# A nanobody against a Terrabacteria acyl-CoA thioesterase

The target is an acyl-CoA thioesterase from the Terrabacteria group.

Target sequence: MDIVPVTTRHLVKNADLNHHGTLFAGRMAEWFVETGLMAAAAFIPVENIVCLNIHNMVFKKPVQLGEIVKFTGKIVLAGRTSLIANICMRVGDTEIVNGFITYVNVGKNGRPIPHNVVIEATREEDIALQEQAKKLHR

Starting nanobody (both chains numbered sequentially): DVQLVESGGGVVQPGGSLRLSCVASGYTISRYIMGWYRQAPGKEREKVAHILLSGSTLYADSAKGRFTISRDESKNTVYLQMNSLRPEDTAAYYCRAFSLFSAAGYWGQGTLVTVSS

Predicted complex (target, then binder):
């Protein structure tokens, strides 16, 4: 199955700001994690998805009131019980955050259970992301 | 104590509409993934719709185009607007709250929807 991205967009409003008047990092992280979740939900039921690990999230530049942020998320690697997403956040052409999240498929008791998802990276960009994700997979 | 209380169920003819409500107490709905599930007699419980912390929505294929999940944070309430109802929509409908960091969550007691002529 080809890697197909999910895109989300948010307008930065007053309620989203920190005490410095820029986008609060916690709100950014929420949107970041949710975008990866939406990508994973194309493959496994959302109620079975638990976020296990946010692998490195570096905020390169502050984001201002009134800016529109765009997140792009895609599942780049499937383990036995896990899915690893790459999520990129941009304002215009400027990349603000790029990182990976590991989600786990869990059963009713909260324990990890296998899924049957297969991810095939065919584009050069996606193959590179998959190779990066393999280094994070444990 | 966290509680979820559904309402708005009832008997309706095919093609009709109902709006379900789920009022939460003991927590703020915007901090959870909220969802609607249903269980028909003799069948397994199935997802219907979810609304995420940001307000983004996800729908089961059976619900797309007919049902709309929404929320009103000022009333701490999640809604399911059901249009163009069919007999196969007959089920107990449950509200659920859960988070990305735990499989555990909260369930409501359910509200019955019957679609029959």
């Amino acid at each position: 199955m080809d890697i197909v991205p999910v895109t989300t967009r948010h307008l930065v409003k007053n309620a989203d700001l920190n005490h410095h008047g820029t986008l609060f990092a916690g709100r950014m992280a929420e949107w970041f994690v949710e975008t990866g979740l939406m990508a994973a939900a194309a493959f496994i039921p959302v109620e079975n998805i638990v976020c296990l690990n946010i692998h490195n999230m570096v905020f390169k530049k502050p984001v201002q009131l009134g800016e529109i942020v765009k997140f792009t998320g895609k599942i780049v690697l499937a383990g036995r019980t896990s899915l690893i997403a790459n999520i990129c956040m941009r304002v215009g052409d400027t990349e603000i955050v790029n990182g990976f999240i590991t989600y786990v498929n869990v059963g009713k008791n909260g324990r990890p259970i296998p899924h049957n998802v297969v991810i095939e990276a065919t584009r050069e960009e996606d193959i590179a992301l998959q190779e990066q994700a393999k280094k994070l997979h444990r | 104590d966290v509680q979820l209380v559904e309402s708005g169920g009832g008997v309706v003819q095919p093609g009709g509409s109902l709006r379900l409500s789920c009022v939460a107490s003991g927590y703020t709905i915007s901090r959870y993934i909220m969802g609607w599930y249903r269980q028909a007699p003799g069948k397994e419980r199935e997802k219907v719709a979810h609304i995420l912390l940001s307000g983004s929505t996800l729908y089961a294929d059976s619900a797309k185009g007919r049902f709309t999940i929404s929320r009103d944070e000022s009333k701490n309430t999640v809604y399911l607007q059901m249009n163009s109802l069919r007999p196969e929509d007959t089920a107990a409908y449950y509200c659920r709250a859960f988070s990305l960091f735990s499989a555990a969550g909260y369930w409501g007691q359910g509200t019955l929807v019957t679609v029959s002529s």

All structures and binding outcomes here are computed predictions, and none comes from an assay.

## CDR2 and the target's E34–M38 helix

The first mutant changes L to F at position 58, in CDR2, and predicted affinity falls sharply. The leucine packs against the target's M38, whereas the phenylalanine version cannot be placed reliably on the target. A rigid ring may be too bulky here. The starting design remains the parent sequence.

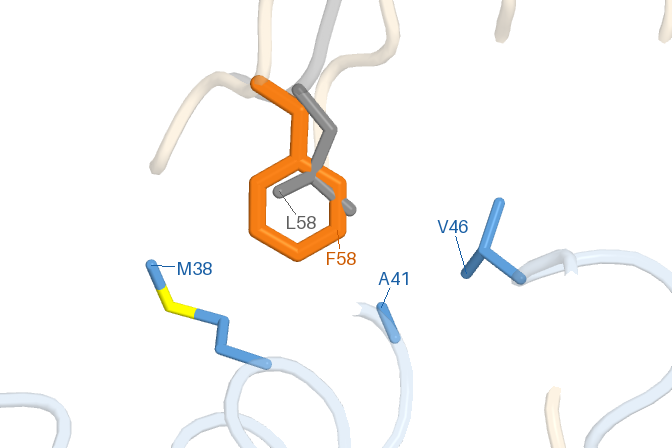
L to F at position 58 near target M38, A41 and V46, with the old side chain gray, the new one orange and target residues blue. Here and below, any dashes link polar atoms that lie close in one sampled model; a bond that most other predictions lack is treated as absent in the text.

With L to F at position 52 in CDR2 and R to K at position 96 in CDR3, predicted affinity rises. F52 keeps the leucine's contacts with target E34, L37 and M38 and also reaches V46, while residue 96 only grazes target E47 in either form. The binder's L100 loses its backbone hydrogen bond to target C51. Fuller coverage of a hydrophobic patch is a plausible source of the gain, though the mutations are not separated. Both enter the parent sequence.

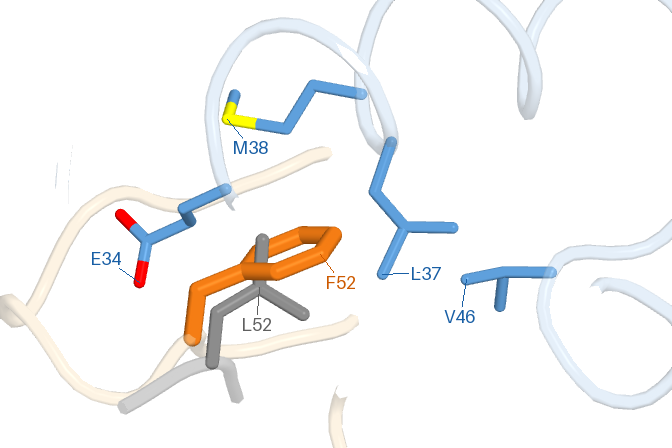
L to F at position 52, with target E34, L37, M38 and V46.

Combining F to G at position 52 with L to I at position 58 makes predicted affinity fall steeply. No dependable binding geometry emerges. Glycine removes the ring that spans target L37, M38 and V46, and isoleucine moves the branch point of the side chain facing M38. Losing the ring looks costlier, but either could contribute.

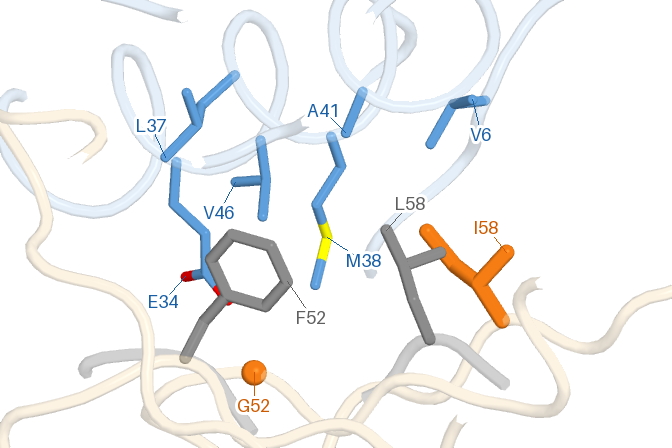
F to G at position 52 and L to I at position 58, with target E34, L37, M38 and V46.

## CDR3 and the target's V46–C51 segment

Predicted affinity falls for the mutant with L to K at position 100 and S to Y at position 102. L100 lies against target V33, E34 and L37; the lysine merely brushes I49 and V50, and Y102 loses the serine's faint contact with that pair. Binder I33 gains packing on target V46 and K96 forms a salt bridge with E47, but framework Y37 leaves E47 and F52 leaves V46. A charge in a largely hydrophobic site may be what shifts the interface.

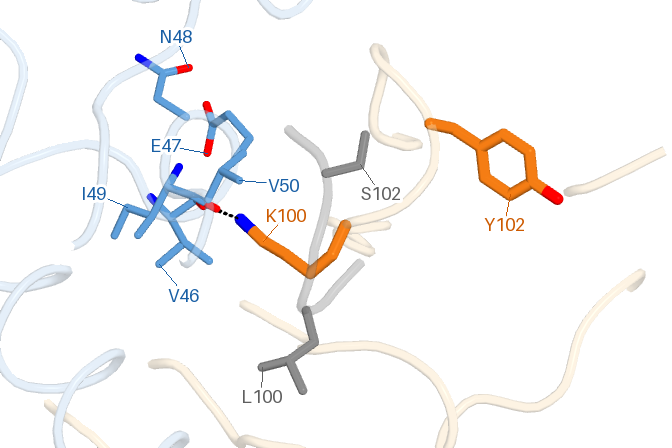
L to K at position 100 and S to Y at position 102, with the old binder laid onto the new pose beside target V46 through V50.

Next come F to W at position 98 and A to G at position 103, and predicted affinity falls. W98 preserves the packing on target V46 and E47 and adds a hydrogen bond to the V46 backbone. G103 gives up the alanine's packing on target N48, and binder L100 moves from V33 toward V50 and C51. The new bond apparently does not repay these changes, although neither mutation can be blamed individually.

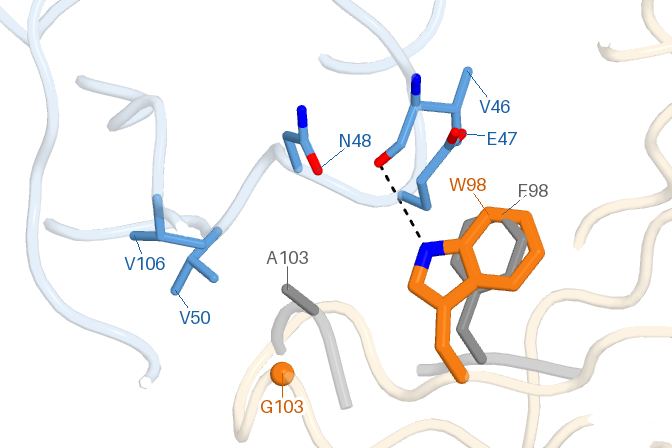
F to W at position 98 and A to G at position 103, with target V46, E47, N48 and V50.

Changing L to A at position 100 alone makes predicted affinity rise. Alanine gives up target V33 and E34 but still packs on L37, and the backbone hydrogen bond to C51 returns. The smaller side chain probably lets CDR3 settle against the target's strand, which seems worth more than the lost packing. A100 joins F52 and K96 in the parent sequence.

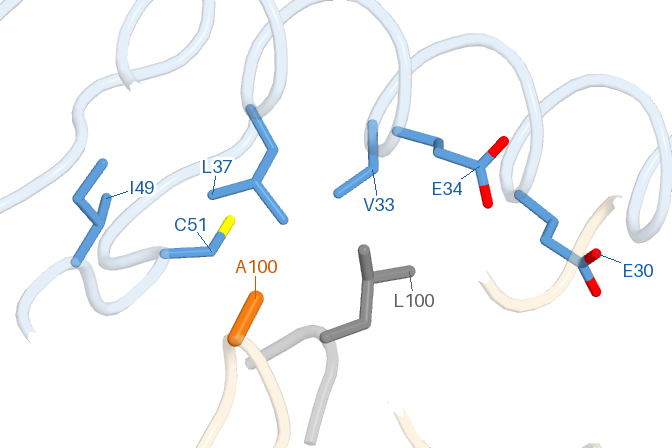
L to A at position 100, with target V33, E34, L37 and C51.

## The polar side of CDR2

S to W at position 56 brings a large fall in predicted affinity. The serine hydrogen-bonds to target E34 and packs on M38; tryptophan keeps only the packing, and binder L58 loses M38. Elsewhere, binder I33 meets target L37, and binder R31 pairs with E30 while approaching the like charge of R27. The site appears to suit a small hydroxyl that serves the glutamate without crowding its neighbours.

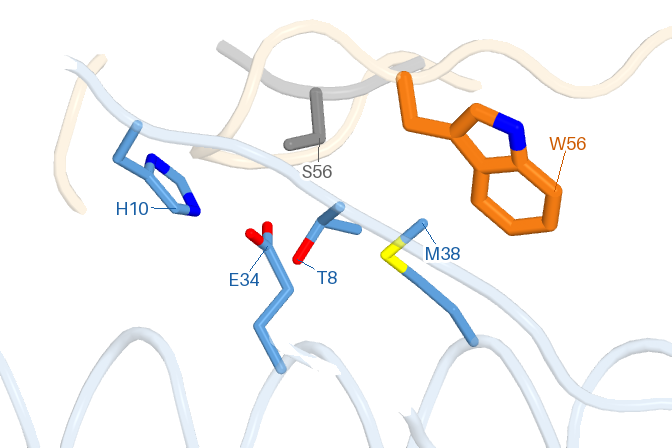
S to W at position 56, with target T8, H10, E34 and M38.

Predicted affinity also falls heavily with S to K at position 54. S54 hydrogen-bonds to target E34 through both backbone and side chain, while the lysine mutant has no trustworthy pose. Lysine might seem a natural partner for glutamate, but it is probably too long to reproduce this close arrangement.

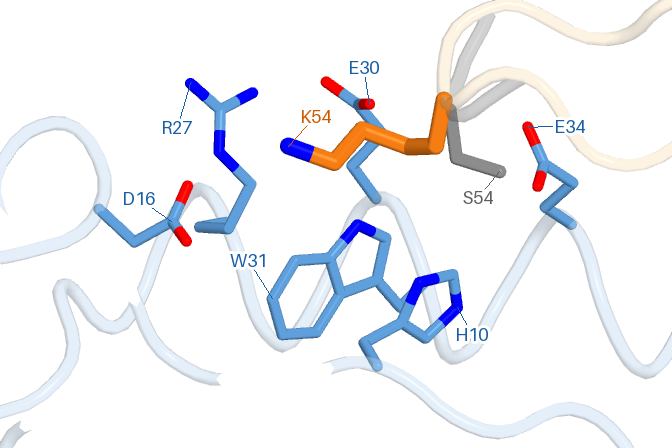
S to K at position 54, with the mutant laid onto the earlier design's pose near target R27, E30, W31 and E34.

The next mutant pairs L to F at position 53 with S to R at position 56, and predicted affinity falls a long way. F53 packs on target E30 and E34, and R56 packs on E34 and M38 and bonds to the R9 backbone. Binder F101 also picks up target V33. Yet both mutated positions lose their hydrogen bonds to E34, suggesting that packing against this glutamate is a poor substitute for bonding to it.

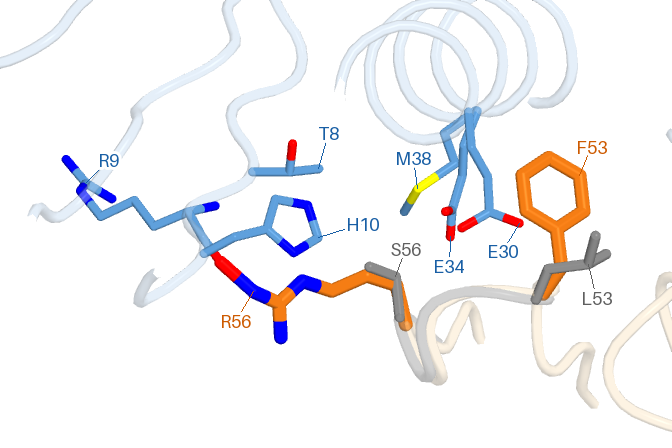
L to F at position 53 and S to R at position 56, with target R9, E30, E34 and M38.

## CDR3 and CDR1 around the hydrophobic patch

When F becomes R at position 98, predicted affinity falls markedly. The phenylalanine rests on target V46 and E47, and with arginine the model finds no convincing placement. The chance of a salt bridge to E47 seemingly cannot replace a nonpolar ring against the valine.

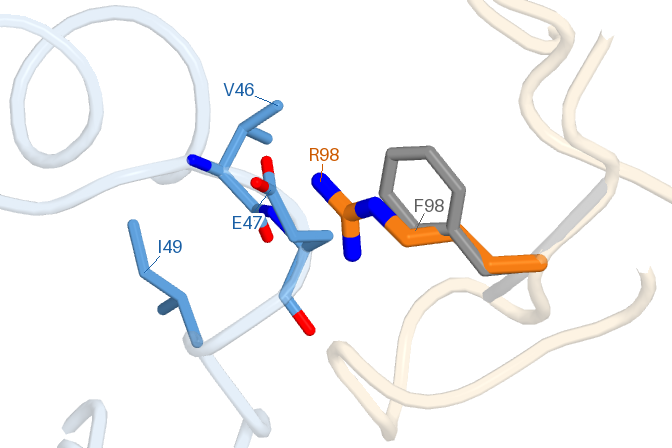
F to R at position 98, with the mutant laid onto the earlier design's pose beside target V46, E47 and I49.

Y to F at position 32 in CDR1, together with A to G at position 103, leaves predicted affinity essentially unchanged. Neither aromatic residue touches the target consistently. A103 now only skims target V50, V106 and G110, and glycine retains the light touch on V50, while binder F101 gains V33. Both positions look peripheral, and the parent sequence is kept.

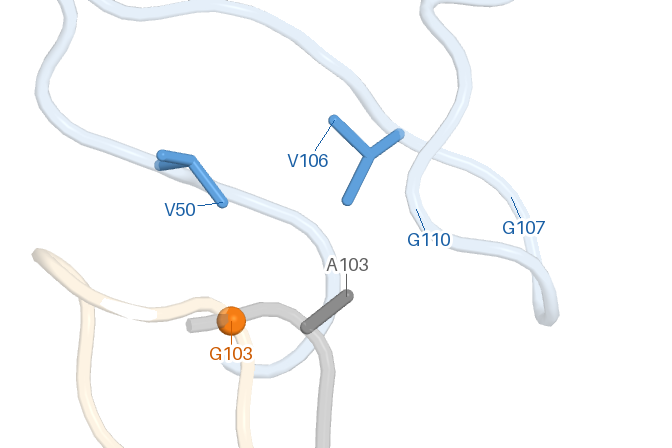
A to G at position 103, with target V50, V106, G107 and G110.

F to W at position 98, this time alone and on the A100 parent sequence, makes predicted affinity fall sharply. Tryptophan extends the packing from target V46 and E47 to N48 and bonds to the backbones of V46 and I49. Binder I33, K47 and F101 gain contacts too, but F52 loses V46. The larger ring may displace F52, though the contacts hardly explain so large a penalty.

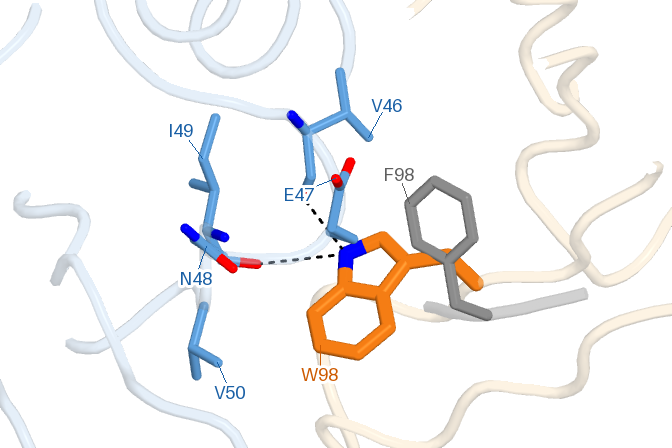
F to W at position 98, with target V46 through V50.

## The flanks of the interface

With L to V at position 58, predicted affinity falls. Valine scarcely reaches target M38, and binder S56 loses its packing there too; new packing between binder A103 and target G110 does not compensate. Given the phenylalanine result, this site seems to need leucine's reach without extra bulk.

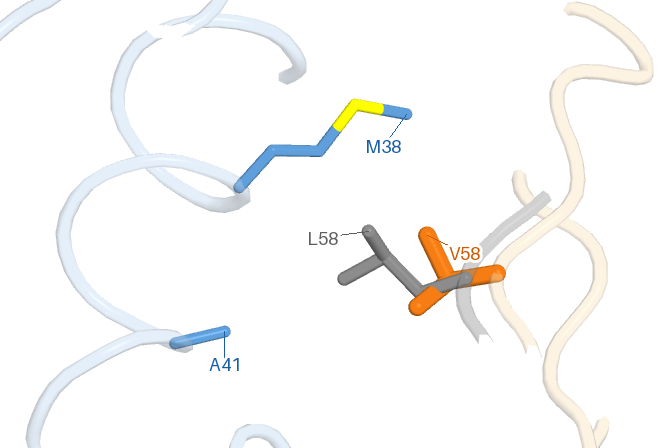
L to V at position 58, with target M38 and A41.

Predicted affinity falls when L to F at position 53 accompanies S to Q at position 102. F53 packs on target E30 but again lacks the backbone bond to E34, while residue 102 remains in marginal contact with V50. The recurring loss of that bond points toward F53, although it is never tested alone.

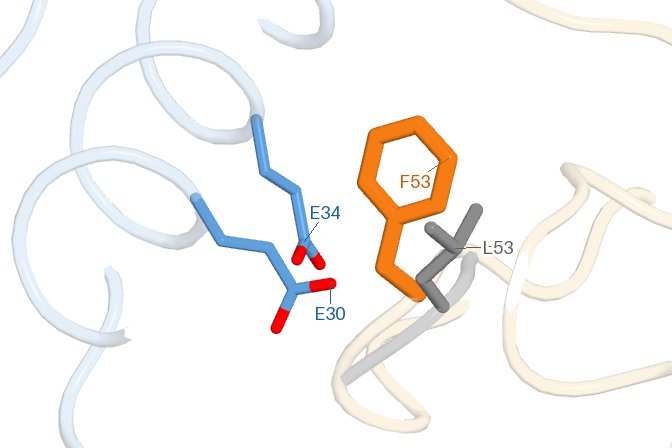
L to F at position 53, with target E30 and E34.

For I to L at position 33 in CDR1 and A to K at position 103, predicted affinity falls substantially. L33 packs on target L37, which isoleucine only grazes, and K103 packs on V106, K108 and G110. Bringing lysine next to the target's K108 could be repulsive, but the added packing does not explain the fall, and the mutations are not separated.

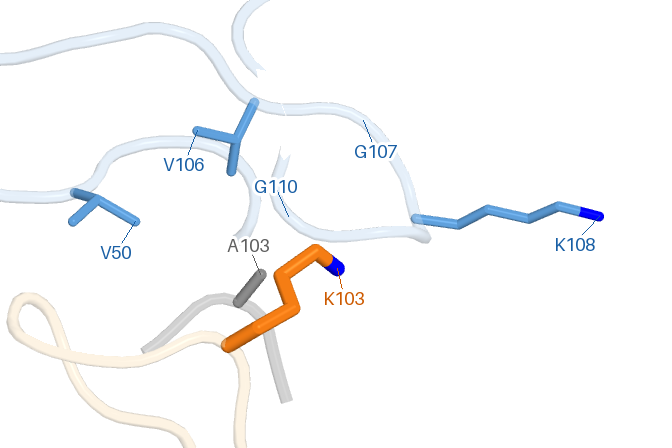
A to K at position 103, with target V50, V106, K108 and G110.

## What this target wants from a binder

The best design carries L to F at position 52, R to K at position 96 and L to A at position 100. Its predicted affinity is far above that of the start, and its interface is modelled with moderate confidence.

Final sequence: DVQLVESGGGVVQPGGSLRLSCVASGYTISRYIMGWYRQAPGKEREKVAHIFLSGSTLYADSAKGRFTISRDESKNTVYLQMNSLRPEDTAAYYCKAFSAFSAAGYWGQGTLVTVSS

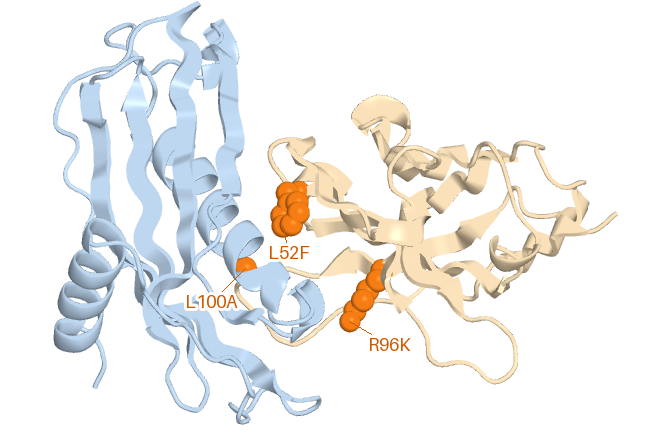
The whole final complex, with the target pale blue, the binder pale orange and side chains that differ from the start as orange spheres.

The predictions favor well-fitted nonpolar side chains over the target's L37, M38 and V46: phenylalanine at binder positions 52 and 98, and leucine at 58. Binder H50 adds packing on V46, and framework Y37 packs on and hydrogen-bonds to E47.

Target E34 is best served by the binder's L53 backbone and the small hydroxyl side chains of S54 and S56. At position 100, the predictions favor alanine, which touches target L37 and permits backbone pairing with C51, where binder F101 also packs.

They disfavor long or bulky replacements for those serines, tryptophan or arginine at 98, and either a ring or a shorter side chain at 58. Phenylalanine at 53 and lysine at 100 or 103 also look unwise, on the weaker evidence of paired mutations. Extra contacts are not worth pursuing at the expense of the hydrogen bonds to E34 or the packing on M38 and V46.